Shaping a nanobody against a BolA family protein

The target is a BolA family transcriptional regulator from Burkholderiales, or possibly one domain of it. Its site is a largely helical, arginine-rich surface.

Target sequence: MNTLAITAPNMEQRLREKLTPTALQVLDESHAHDGHAGANGTGFGTHFRVRIASPMFTGLPRVRQHRLVYDALQEFIDRGAHAIAIEIL

Starting nanobody sequence: EVQLLESGGGLVQPGGSLRLSCAASGRIISDSGMAWFRQAPGKERELVSEILYDGDAYYADSVKGRFTISRDNSKNTLYLQMNSLKPEDTAVYYCNALQLDGYYVSEYWGQGTLVTVSS

Predicted starting complex, target first:
Amino acid sequence: MNTLAITAPNMEQRLREKLTPTALQVLDESHAHDGHAGANGTGFGTHFRVRIASPMFTGLPRVRQHRLVYDALQEFIDRGAHAIAIEIL
Amino acid sequence: EVQLLESGGGLVQPGGSLRLSCAASGRIISDSGMAWFRQAPGKERELVSEILYDGDAYYADSVKGRFTISRDNSKNTLYLQMNSLKPEDTAVYYCNALQLDGYYVSEYWGQGTLVTVSS
């Protein structure tokens, strides 16, 4: 029932649901080396870049803005997406 | 490597108080937030409170006015003063640290300390 694939589109959908972004792009940056993302992680990407703007960030310090994004993606992080770069636009 | 070591959990009666501590080994940088999360049986882990390096604090509505978070940056130690405890506060409490390293986030978790509020 909760078989959630760790993909850029799924992460984008979760961020739209949780943070109502005004700009959003998630890029899968799981390195080009080998191209076998998930060879030991069963097809999951491990490295992503999130570029995001949201009205929910207004007035918040940078650490808390980053925690909002990280918390919104916690399910993906728990399942193996652990190298997430976050760019607050 | 950063390790987080919680202490101060235990059994307490409703209306009582506890003070949780979390000692961080390793370097905690100024671009950081430390937090307490909790997980009650059958429930998802939830953010209880967060405090930034400069002392800016956030509290979940369910604990606001009863819990106070603080940190001692010179000792890399986080505290949670819990007053007016209720049975609903029964949970494993986890220390968490989140640090910004350029665009990347480093996150660390403690093992947890059990708080039981029961007569």

Numbering is sequential along each chain, not by an antibody scheme. Structures and binding changes alike come from a computational model, not from measurement.

The site runs from the target's P61 to D78. Initially, the binder's D31, E50 and D56 form salt bridges with the target's arginines, and its R45 pairs with target D78. The binder's CDR3 loop lies along the helix and reaches the target's I84 to E87. Each trial makes substitutions in the baseline, the best design so far.

1. The A35Y/L98Y variant is predicted to bind worse and is dropped. In the baseline, A35 in CDR1 grazes the target's R67, and L98 in CDR3 packs against it. Two bulky rings may crowd that arginine, but the variant has no reliable pose to confirm this.

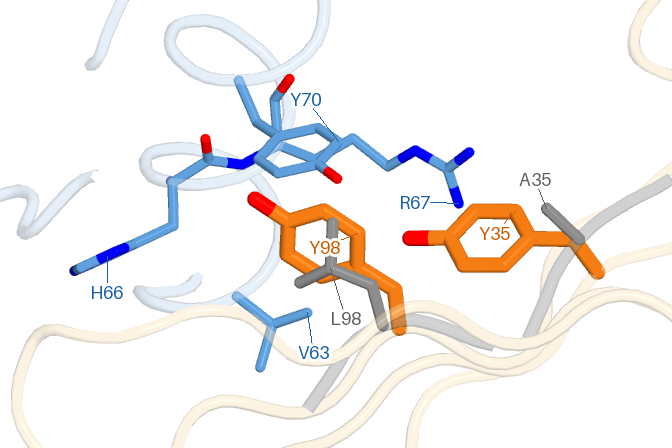
A35Y/L98Y near target V63, H66, R67 and Y70, with old side chains gray, new ones orange and target residues blue. These views use one predicted model apiece and draw its polar contacts as dashes; a bond that most other predictions lack is treated as absent in the text.

2. The predicted affinity of Y58H/L100K comes out far behind the baseline. The binder's Y58, in CDR2, only brushes target R64, while its L100, in CDR3, rests on target R62, V63 and H66. No dependable pose emerges. Lysine would replace a hydrophobic contact with positive charge beside an arginine, a plausible cause.

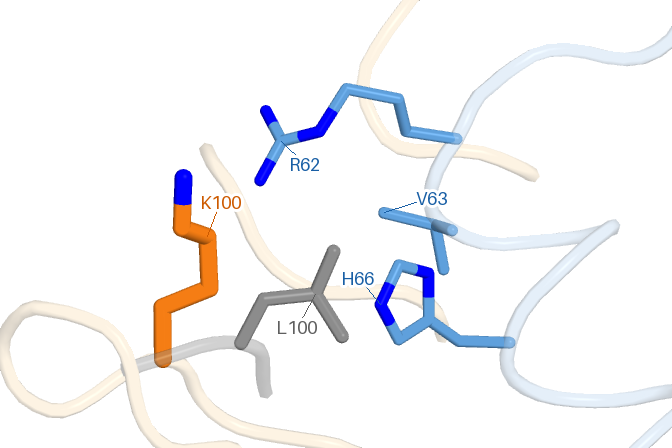
L100K laid onto the earlier pose, near target R62, V63 and H66.

3. With D31Q/E107R, predicted binding worsens. The baseline's D31 pairs with target R62, and its E107 lies against target Y70. The model cannot place the variant confidently, but removing acids and adding an arginine probably suits this positive surface poorly.

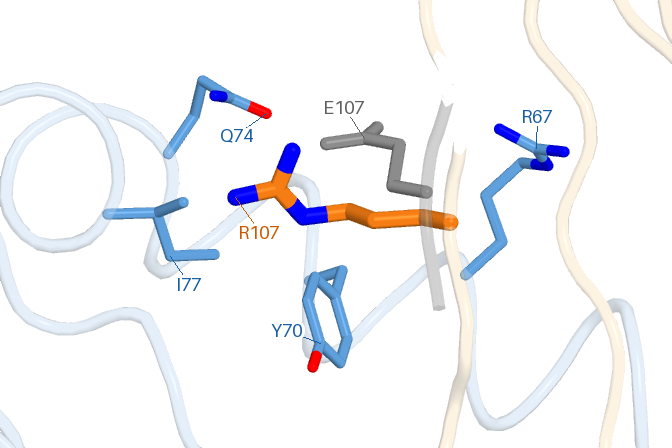
E107R near target R67, Y70, Q74 and I77.

4. I29T/Y58L makes the binder bind better in the model, and becomes the baseline. L58 packs against target R64, which tyrosine only brushed, while CDR1 position 29 makes no lasting contact before or after. Leucine fitting the arginine's hydrocarbon stem is the likelier explanation, though it is not tested alone. The gain comes despite loss of the salt bridge from binder D31 to target R62.

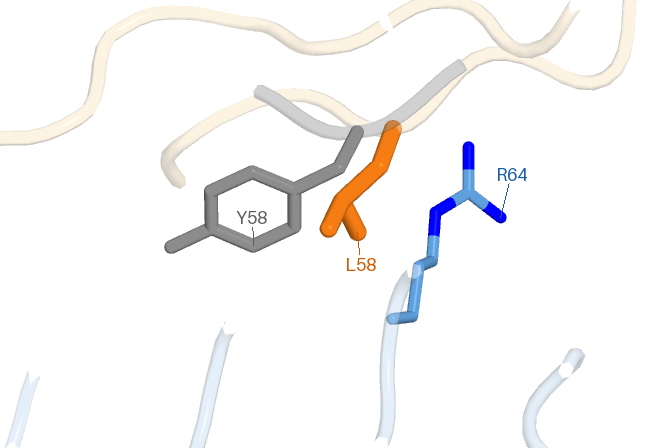
Y58L beside target R64.

5. Carrying G33I/Y104L, the binder is predicted to be weaker than the baseline, which stays. In CDR1, I33 packs on target V63, but glycine's backbone hydrogen bond to target R67 disappears. In CDR3, L104 keeps only A85 of the target's A83, I84 and A85. Binder L98 gains target Y70, while E50 and L52 lose packing on target R67 and V63, respectively. The losses apparently outweigh the gains.

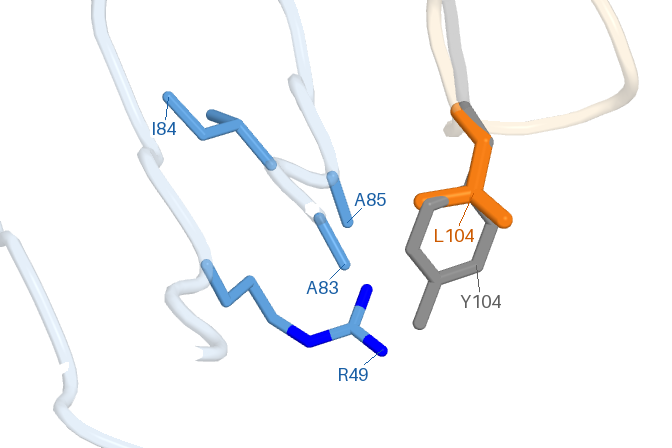
Y104L near target R49, A83, I84 and A85.

6. Relative to the baseline, G33L/Y103L is expected to bind worse and is dropped. L33 trades glycine's hydrogen bond for packing across target V63, R64 and R67. L103 keeps its backbone bond to target I86, but packs only on A85, where tyrosine also covered I86 and E87. Binder F37 gains target R67, while E50 and L52 lose the same packing as in trial 5. Either substitution could be responsible.

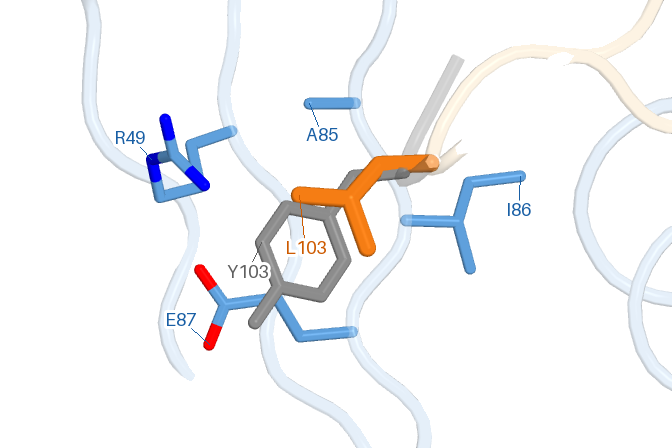
Y103L near target R49, A85, I86 and E87.

7. The V105A/E107Q variant is predicted to bind better and is kept. A105 gives up valine's contact with target H66, but still packs on target Y70 and adds a backbone hydrogen bond to it. Q107 also stays against Y70 and hydrogen-bonds to target Q74. Binder L98 gains target H66 and Y70, and binder F37 reaches target D71. The smaller alanine may let CDR3 settle closer, while glutamine's amide suits a neutral polar partner.

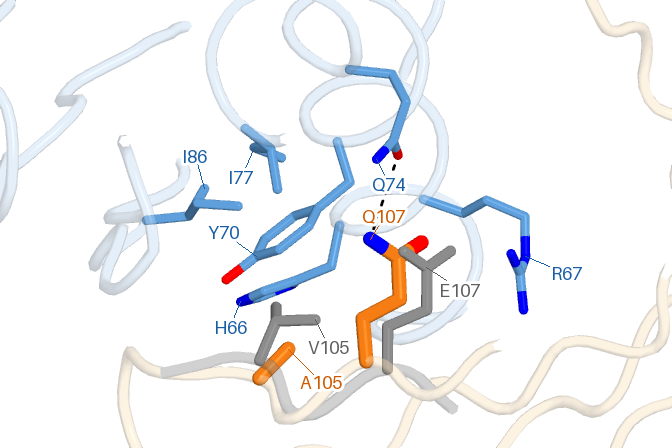
V105A/E107Q near target H66, R67, Y70, Q74, I77 and I86.

8. The computed affinity of D31W/E50Q/L52W/Y103Q falls far behind the baseline, with no trustworthy pose. In this baseline, D31 again pairs with target R62, and E50 in CDR2 bridges target R64 and R67. Binder L52 packs on target P61, V63 and R64, and binder Y103 on target A85 to E87. Lost charge pairing and the bulk of tryptophan are both plausible causes.

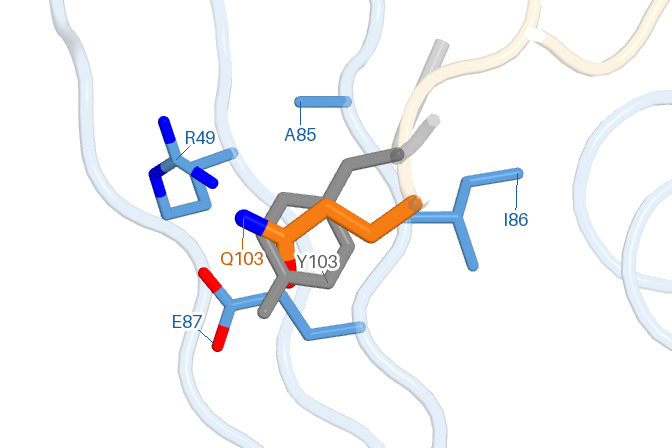
Y103Q near target R49, A85, I86 and E87.

9. With G33L/N96Y/G102H/Y103D, predicted binding improves, giving a new baseline. L33 covers target V63, R64 and R67, and Y96 in CDR3 packs on R67; each replaces a hydrogen bond to that arginine. H102 and D103 make no stable contact, giving up a backbone bond to target R62 and the hold on target A85 to E87. Binder E50 adds packing on target R64 and L98 on V63, while F37 leaves D71 and L52 leaves P61 and V63. Closer packing around the arginines seems to compensate. G33L also appeared in trial 6, so its value may depend on its companions.

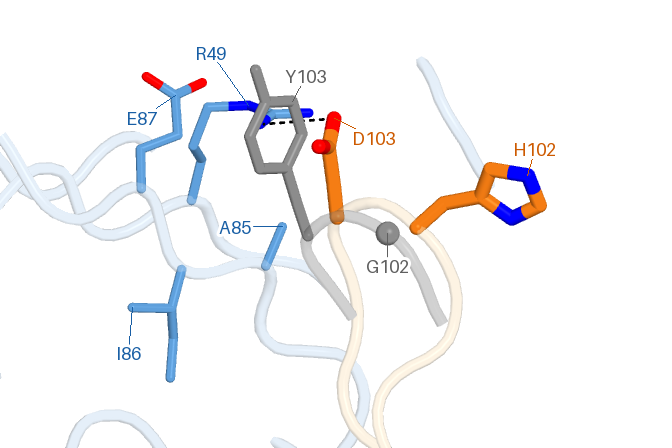
G102H/Y103D near target R49, A85, I86 and E87.

10. L33G/D56S/L58Y/A105V makes the binder bind far worse in the model, and no convincing pose is found. The reversions undo L33 and L58, which both pack on target R64, and A105, which bonds to target Y70. D56S also removes the CDR2 acid that pairs with R64. Stripping so much from one arginine may explain the fall.

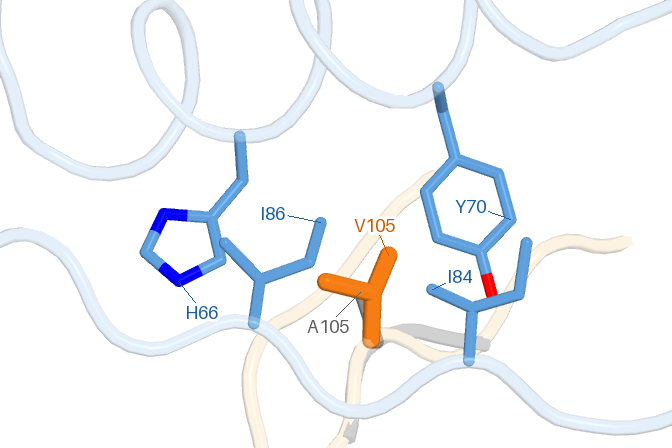
A105V near target H66, Y70, I84 and I86.

11. Carrying E50K/Q107V, the binder is expected to be much weaker, and its placement is uncertain. Lysine puts positive charge where glutamate paired with target R64 and R67, so repulsion is likely. Valine also lacks the amide with which Q107 bonds to target Q74.

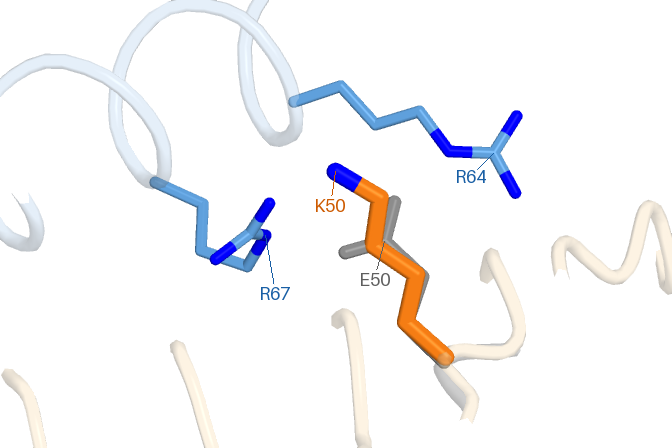
E50K laid onto the earlier pose, near target R64 and R67.

12. Relative to the baseline, L100N/Q107L is predicted to bind worse. N100 packs on and hydrogen-bonds to target H66, but loses leucine's contacts with target R62 and V63. L107 merely skims target Y70, Q74 and I77, and the binder's R45 loses target D78. The new bond apparently cannot repay these losses.

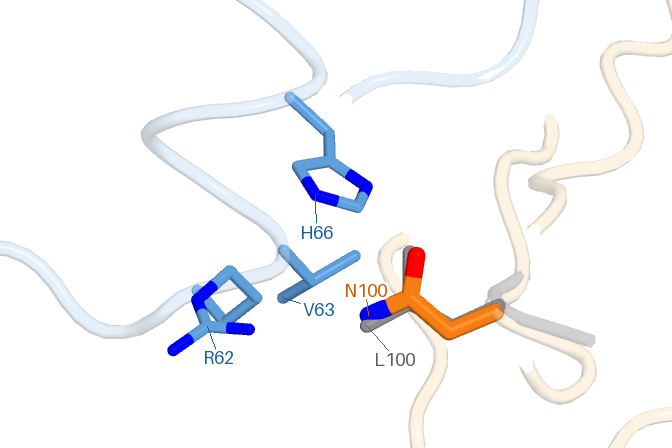
L100N near target R62, V63 and H66.

13. The S32T/L52V/L98K/Q107L variant is predicted to bind far worse and is dropped. In the baseline, S32 grazes target V63, L52 packs on R64, and Q107 bonds to Q74. Binder L98 sits centrally among target V63, H66, R67 and Y70. Lysine there would bring positive charge against R67, though without a settled pose this remains a guess.

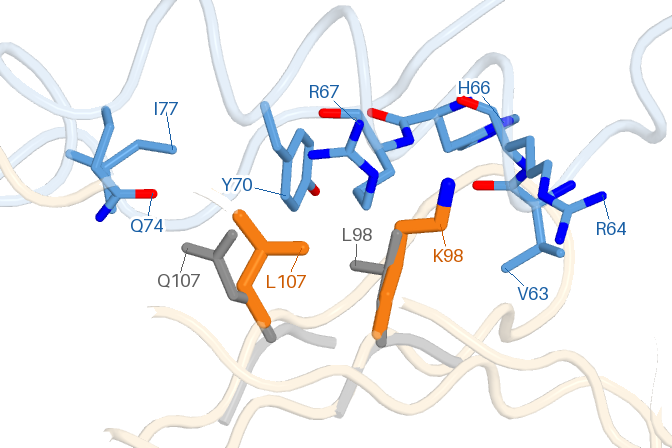
L98K/Q107L laid onto the earlier pose, near target V63, R64, H66, R67, Y70, Q74 and I77.

14. The modelled affinity of S32Y/Y96E/Y104W/A105V comes out far behind the baseline. Y32, like serine, only grazes target V63, and E96 swaps packing on target R67 for a salt bridge. W104 gains target A83 to A85, while V105 exchanges its backbone bond to target Y70 for one to I84 and adds packing on H66 and I86. Binder H102 and D103 engage target R62, and L52 regains P61. However, binder L33 and E50 lose packing on target R64, and R45 loses D78. The new contacts may draw the binder away from a better fit on the helix.

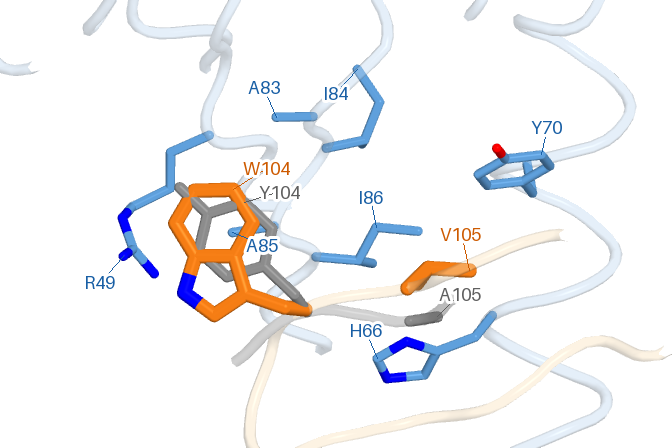
Y104W/A105V near target R49, H66, Y70, A83, I84, A85 and I86.

15. With D31P/L33V, predicted binding holds about level, and the baseline stays. Position 31 now only grazes target V63, whether aspartate or proline. The shorter V33 keeps target V63 and R67 but misses R64. Binder H102 gains target R62 and D103 gains A85, perhaps offsetting R45's loss of target D78 and L98's loss of V63.

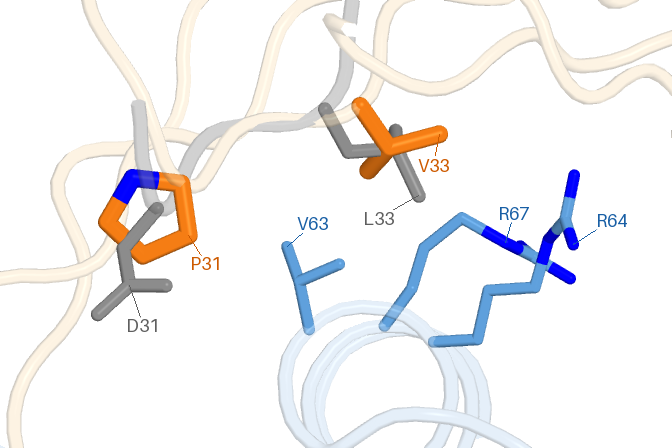
D31P/L33V near target V63, R64 and R67.

16. Y96W/L100V makes the binder bind far worse in the model. Yet W96 still packs on target R67, and V100 on target R62, V63 and H66. Binder L52, H102 and A105 even gain contacts with target P61, R62 and H66, respectively. The contacts do not explain this result.

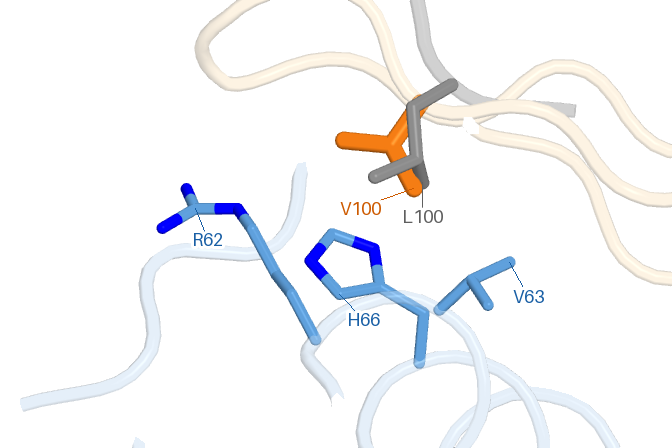
L100V near target R62, V63 and H66.

The best design is that of trial 9, carrying I29T/G33L/Y58L/N96Y/G102H/Y103D/V105A/E107Q. It is predicted to bind far better than the start, with moderate confidence in the modelled interface.

Final sequence: EVQLLESGGGLVQPGGSLRLSCAASGRITSDSLMAWFRQAPGKERELVSEILYDGDALYADSVKGRFTISRDNSKNTLYLQMNSLKPEDTAVYYCYALQLDHDYASQYWGQGTLVTVSS

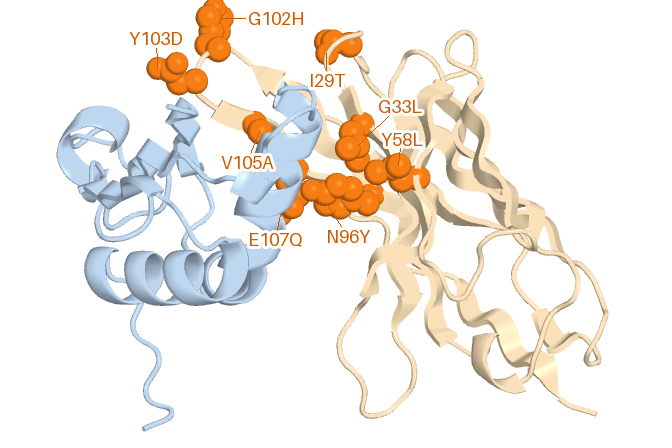
The whole final complex, with the target pale blue, the binder pale orange and side chains that differ from the start as orange spheres.

The predictions favor meeting the target's R64 and R67 with both charge and packing: acids at binder positions 50 and 56, leucines at 33, 52 and 58, and tyrosine at 96. Valine at 33 appears tolerable. They favor leucines at binder 98 and 100 across the target's V63 and H66, a small alanine at 105 against target Y70, and glutamine at 107 to bond with target Q74. In the framework, binder R45 pairs with target D78, and W109 packs on Q74.

Contacts with the target's A83 to E87 appear dispensable, as does an acid at binder 31. The predictions disfavor new positive charge near the arginines, loss of the CDR2 acids, and replacement of Y96, L98 or L100, even by similar side chains. Because substitutions always come in groups, each single-position preference is an inference.